Interviewer: The target is a SHOCT domain-containing protein from Alphaproteobacteria, with this sequence: MSRLTTAERDALPDSAFALPGRRYPIPDETHARDALARASEMLHRGDLTQEEYDTIVRRARAVLGED

The starting minibinder is: NNNNSYYSSSYLFLRIIEILEELLKKIPKDTELSGGEIERIVDEAANRVIEETGVSEEAVESMWFILRDFFVRKLEKRKAAQ

In silico complex, binder last:
């Protein structure tokens, strides 16, 4: 199950997010895979910097065991 | 009704983005939105796509925070352009 309640979302530690400010949650493999896909789309749209994209990719791949 | 296999995650994401952009156009540029109002707008856009496509909530749940981030950033960008 990938859906989180409001309380579950608020309870996530900052380390469960790929970017500072609690952006791009990666608490499990489902979220990490989605973060990769969405980061690619947002970079293409100009809605992420390359630095933010690279951080998301590195962190999401670590969750997936793909370094 | 479960059409998850007929729609790619990219299609769902971009369709929700499109709806968020349409909803943003209806909000007066001087409007300050609370976090709760922002979350309701993001839920509205996601729910419209769920109803349009018949996918489960599970198909779009993992992208919810990213959709909220997109909308917040669009609001900030619009405010800065005034």
């Amino acid at each position: 199950m990938s859906r989180l309640t409001t309380a579950e979302r608020d309870a996530l530690p900052d380390s469960a997010f790929a970017l500072p400010g609690r952006r791009y949650p990666i608490p499990d493999e489902t979220h990490a895979r989605d973060a990769l896909a969405r980061a690619s789309e947002m970079l293409h749209r100009g809605d992420l910097t390359q630095e933010e994209y690279d951080t998301i990719v590195r962190r999401a791949r670590a969750v997936l065991g793909e370094d | 009704n479960n059409n998850n296999s007929y729609y790619s995650s990219s299609y769902l994401f971009l369709r929700i983005i499109e709806i968020l952009e349409e909803l943003l156009k209806k909000i007066p540029k001087d409007t300050e939105l609370s976090g709760g109002e922002i979350e309701r707008i993001v839920d509205e856009a996601a729910n419209r796509v769920i109803e349009e496509t018949g996918v489960s909530e599970e198909a779009v749940e993992s992208m919810w925070f990213i959709l909220r981030d997109f909308f917040v950033r669009k609001l900030e960008k619009r405010k800065a352009a005034q």

Designer: All structures and binding outcomes here are computational estimates, and none has been measured.

Interviewer: The first mutant changes the binder from I to E at position 17, E to L at position 61 and I to A at position 66. How does it fare?

Designer: It ranks far worse. In the starting binder, I17 on helix 1 grazes target R45, while on helix 3, E61 rests against target S2 and R3, and I66 against target Y24 and R38. Alanine may leave a gap there, but the mutant has no reliable pose, and no single substitution can be blamed.

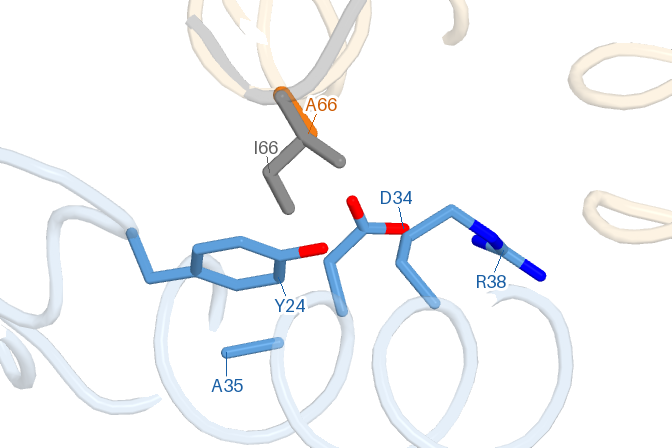
I to A at binder position 66, overlaid on the earlier pose, with the old side chain gray, the new one orange and target Y24, D34, A35 and R38 blue. Throughout, dashed lines are the polar contacts of just the one model drawn; the text counts only contacts that most of the models share.

Interviewer: What about N to L at position 3?

Designer: That is a predicted gain, and the mutant becomes the parent sequence. Neither residue at this loop position keeps in contact with the target. Binder F70 newly packs against target M42, but the contacts don't explain how that follows.

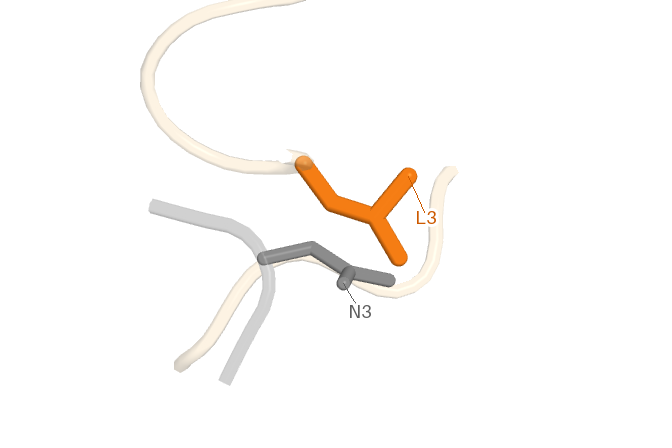
N to L at binder position 3, with no target residue near enough to draw.

Interviewer: And F to W at position 70?

Designer: It is expected to hurt, so phenylalanine stays. Binder F70, on helix 3, lies against target M42 and D47. Tryptophan keeps that packing and hydrogen bonds to D47, but binder D69 loses its salt bridge to target R23. The larger ring may shift the helix, costing more than the new bond returns.

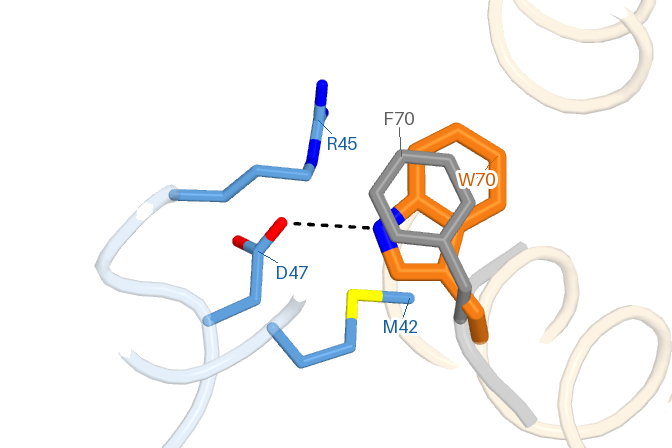
F to W at binder position 70, with target M42, R45 and D47.

Interviewer: What does S to N at position 10 do?

Designer: It brings a large predicted loss. Binder S10, on helix 1, hydrogen bonds to target E41, whereas asparagine only brushes target R38 and E41. Binder L14 now reaches E41, but binder S9 loses its hydrogen bond to R38, and binder I17 and R73 stop packing against target M42 and R23, respectively. Serine's short hydroxyl probably lets the helix sit snugly.

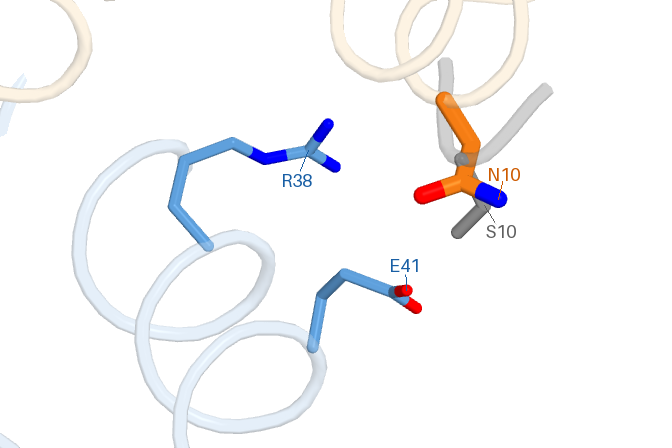
S to N at binder position 10, with target R38 and E41.

Interviewer: Suppose I to F at position 17 comes with E to D at position 58 and R to Q at position 73?

Designer: That mutant is expected to be a much weaker binder. In the parent sequence, I17 touches target M42, E58 on helix 3 has no lasting partner, and R73, further along, lies against target R23 despite their shared positive charge. Removing that charge looks attractive, but the mutant cannot be placed with confidence, and the separate effects are unknown.

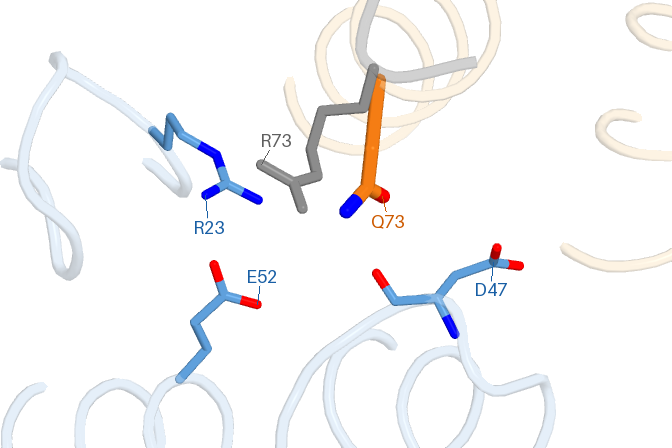
R to Q at binder position 73, overlaid on the earlier pose, with target R23, D47 and E52.

Interviewer: How about F to I at position 70?

Designer: It ranks far worse. Binder F70's packing against target M42 and D47 gives way to an uncertain pose. Since tryptophan also ranks worse, this spot seems to prefer a flat ring of phenylalanine's size over hydrophobicity alone.

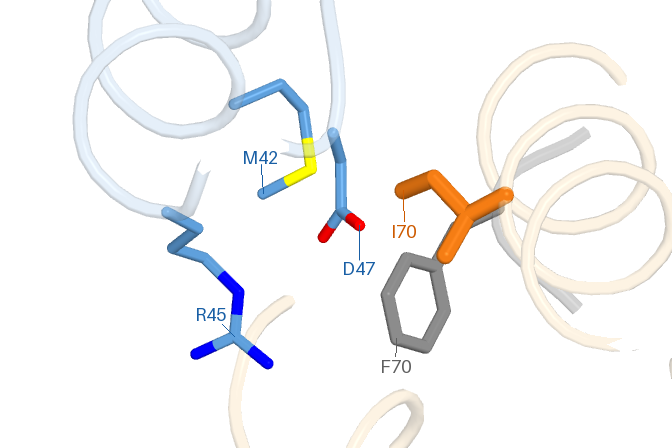
F to I at binder position 70, with target M42, R45 and D47.

Interviewer: What happens with F to L at position 13, S to T at position 62 and R to N at position 73?

Designer: Together they are expected to hurt badly. Binder F13, on helix 1, spans target R38, E41 and M42; binder S62, on helix 3, meets target D34; and binder R73 meets target R23. Leucine might cover those long side chains less well than a ring, but with combined substitutions and no dependable pose, that is a guess.

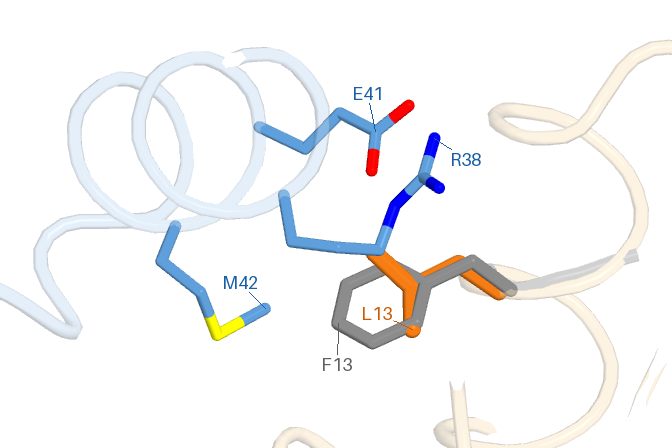
F to L at binder position 13, overlaid on the earlier pose, with target R38, E41 and M42.

Interviewer: And S to E at position 62, alone?

Designer: That is a predicted loss, so the parent sequence stands. Binder S62 sits against target D34, while glutamate contacts target T30 instead. A longer, negatively charged side chain plausibly turns away from the acidic aspartate.

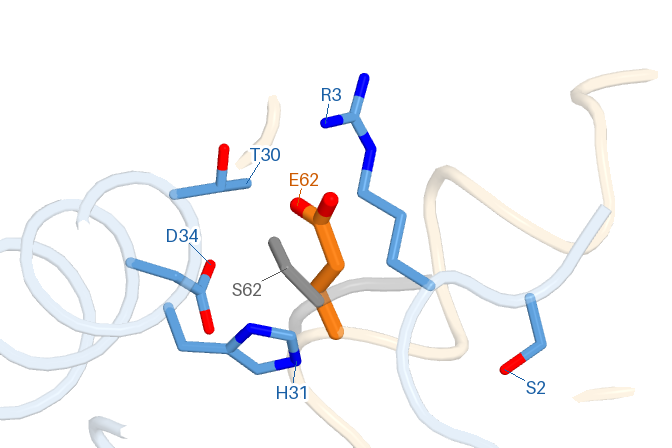
S to E at binder position 62, with target S2, R3, T30, H31 and D34.

Interviewer: What about I to L at position 17, G to D at position 36 and F to W at position 65?

Designer: This mutant ranks better and becomes the parent sequence. Binder residue 17 moves from target M42 to target R45, and position 36, on helix 2, has no stable contact either way. On helix 3, binder F65 packs against target L4, R9 and P25; tryptophan keeps R9 and P25 and trades L4 for target F17 and R22. Its broader ring may suit this patch, though the credit belongs to the whole set.

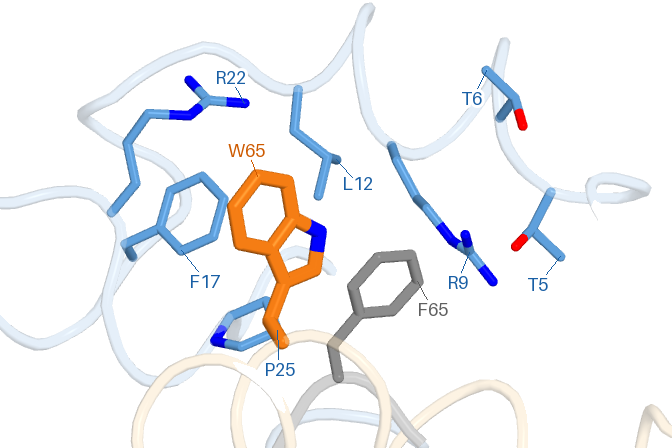
F to W at binder position 65, with target residues including R9, F17, R22 and P25.

Interviewer: How does K to E at position 74 do?

Designer: The predicted loss is large. Binder K74, on helix 3, forms a salt bridge with target D47, and the mutant has no convincing pose. Reversing the charge likely turns attraction into repulsion.

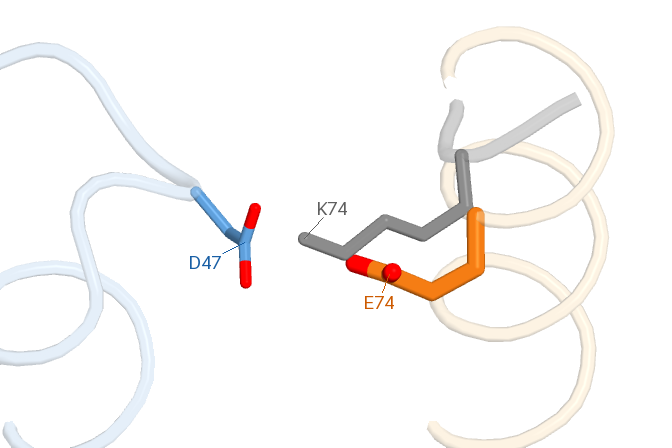
K to E at binder position 74, with target D47.

Interviewer: And L to M at position 14?

Designer: It ranks about the same, and leucine stays. Binder L14, on helix 1, just reaches target R45. The more flexible methionine packs against it, but the fuller contact apparently adds little.

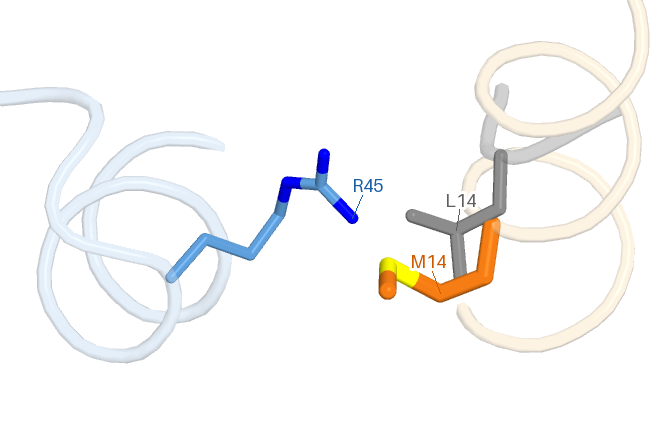
L to M at binder position 14, with target R45.

Interviewer: Take E to S at position 57, W to Y at position 64 and I to D at position 66. What then?

Designer: The mutant is expected to be a far weaker binder. These all sit on helix 3, where binder E57 skims target S2, binder W64 rests on target R9, and binder I66 on target Y24 and R38. Burying aspartate in place of isoleucine could be costly, even near an arginine, but the pose is unresolved and the substitutions can't be separated.

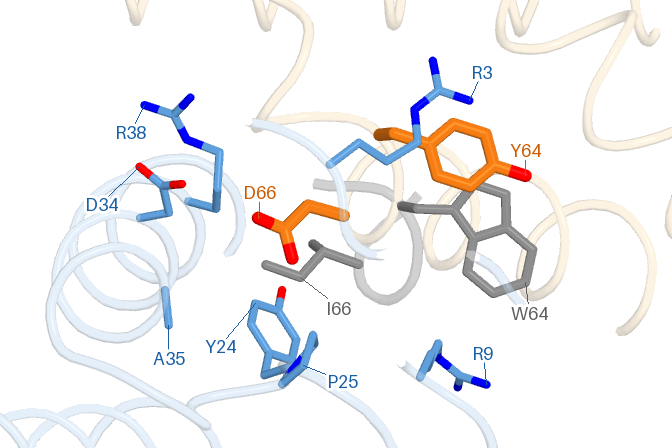
I to D at binder position 66 and W to Y at position 64, with target residues including R9, Y24 and R38.

Interviewer: What does R to Y at position 68 do?

Designer: It is expected to help greatly, and it joins the parent sequence. Neither side chain at this helix 3 position steadily touches the target. Elsewhere, hydrogen bonds appear between binder E39 and target T6, binder E61 and the backbone of target S2, and the backbone of binder M63 and target D34. Binder S62 loses its hydrogen bond to D34, and binder F70 leaves target D47. Removing a positive charge near an arginine-rich surface may let the binder settle better, but that inference is indirect.

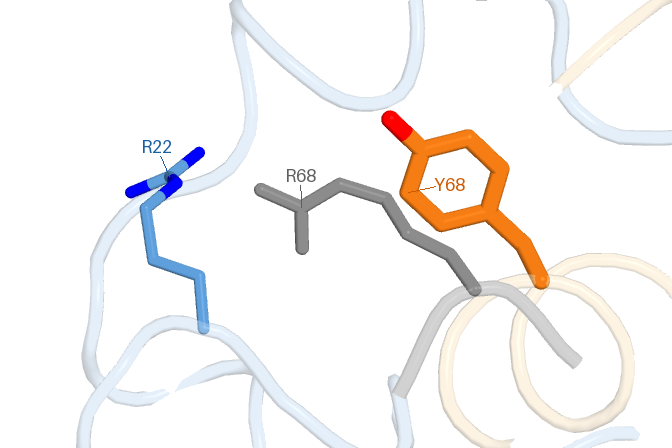
R to Y at binder position 68, with target R22.

Interviewer: How about M to L at position 63?

Designer: It ranks far worse. Binder M63, on helix 3, packs against target R38 while its backbone bonds to target D34. Leucine touches both but lacks that bond, and binder S62 switches from packing against D34 to hydrogen bonding with it. Leucine's branching may push the backbone out of position.

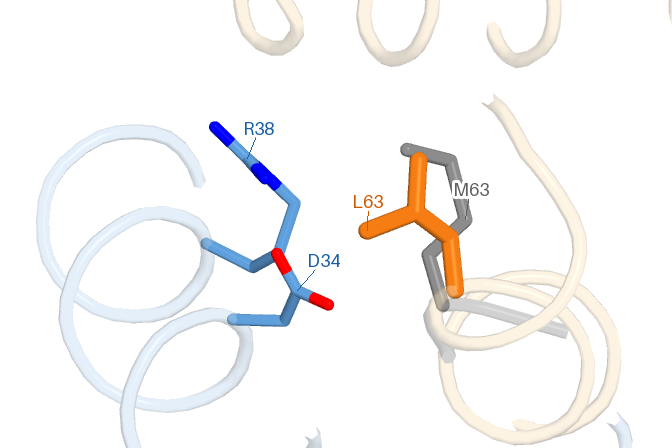
M to L at binder position 63, with target D34 and R38.

Interviewer: And W to E at position 64?

Designer: That is a large predicted loss. In the parent sequence, W64 now lies against target R3. Glutamate keeps the contact and adds a salt bridge, but binder E39 loses its own bridge to R3. Target D34 again hydrogen bonds to binder S62 instead of the M63 backbone. The new charge pair seems merely to replace an existing one while sacrificing the ring's broad surface.

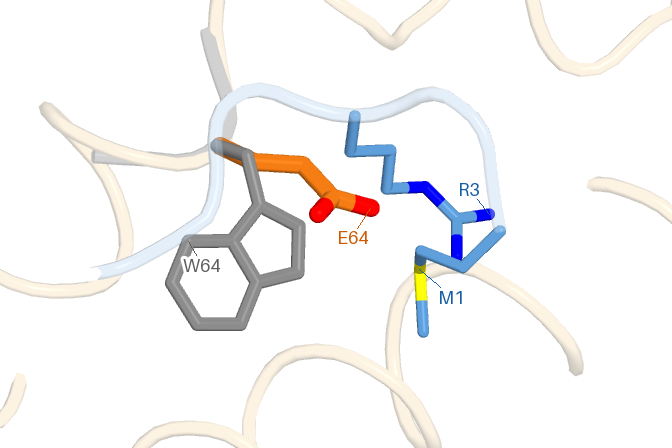
W to E at binder position 64, with target M1 and R3.

Interviewer: What about I to K at position 66?

Designer: It is expected to hurt severely. Binder I66 nestles against target Y24 and R38, and the mutant has no trustworthy pose. Lysine would bring a positive charge beside that arginine. The site probably needs hydrophobic bulk, which also fits the combined mutants carrying alanine or aspartate here.

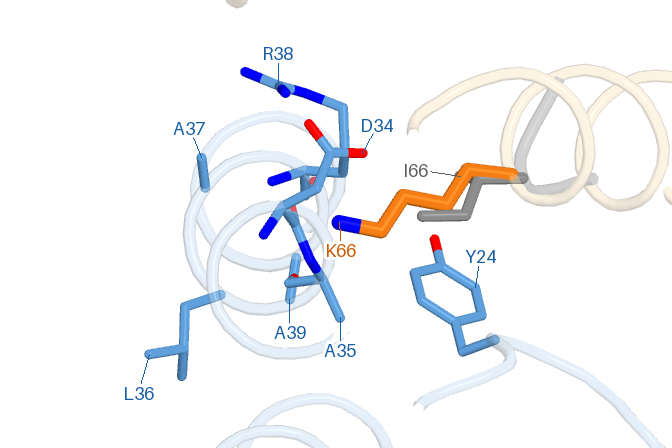
I to K at binder position 66, overlaid on the earlier pose, with target residues including Y24, D34 and R38.

Interviewer: Which design ranks best overall?

Designer: The one carrying N to L at position 3, I to L at position 17, G to D at position 36, F to W at position 65 and R to Y at position 68. It ranks far better than the start and has a confidently predicted interface. Its sequence is: NNLNSYYSSSYLFLRILEILEELLKKIPKDTELSGDEIERIVDEAANRVIEETGVSEEAVESMWWILYDFFVRKLEKRKAAQ

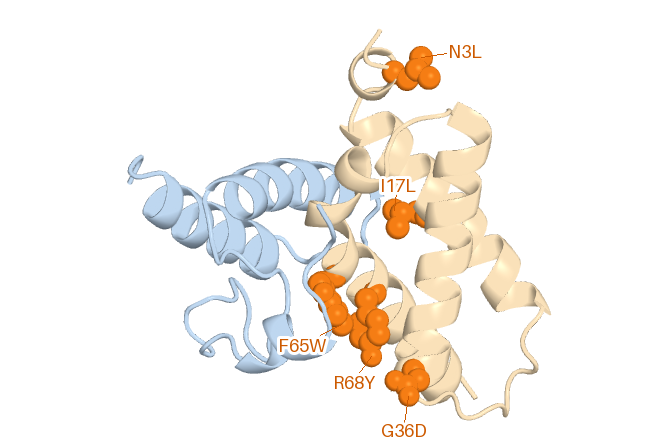
The final complex, with the target pale blue, the binder pale orange and side chains that differ from the start as orange spheres.

Interviewer: What does this target want from a binder?

Designer: The predictions favor hydrophobic side chains of particular shapes along binder helix 3: flexible M63 against target R38, branched I66 against target Y24 and R38, and aromatic F70 against target M42. Large rings also feature, with binder W64 on target R3 and binder W65, in the final model, on target L4, T6, R9 and P25. On helix 1, binder F13 covers target R38, E41 and M42, although positions 13 and 65 are never changed alone.

Around this packing, they favor a small hydroxyl at binder position 10 for target E41, a positive charge at position 74 for target D47, and tyrosine over arginine at position 68, just outside the contacts. The final model also has salt bridges from binder E21, E39 and D69 to target R45, R3 and R23, respectively, and hydrogen bonds from binder S9 to target R38 and from the binder's M63 backbone to target D34.

In the binder, the predictions argue against glutamate at positions 62, 64 or 74, lysine at 66, and even mild-looking substitutions at 10, 63 and 70. They favor preserving the overall fit over adding a hydrogen bond or salt bridge that displaces an existing one.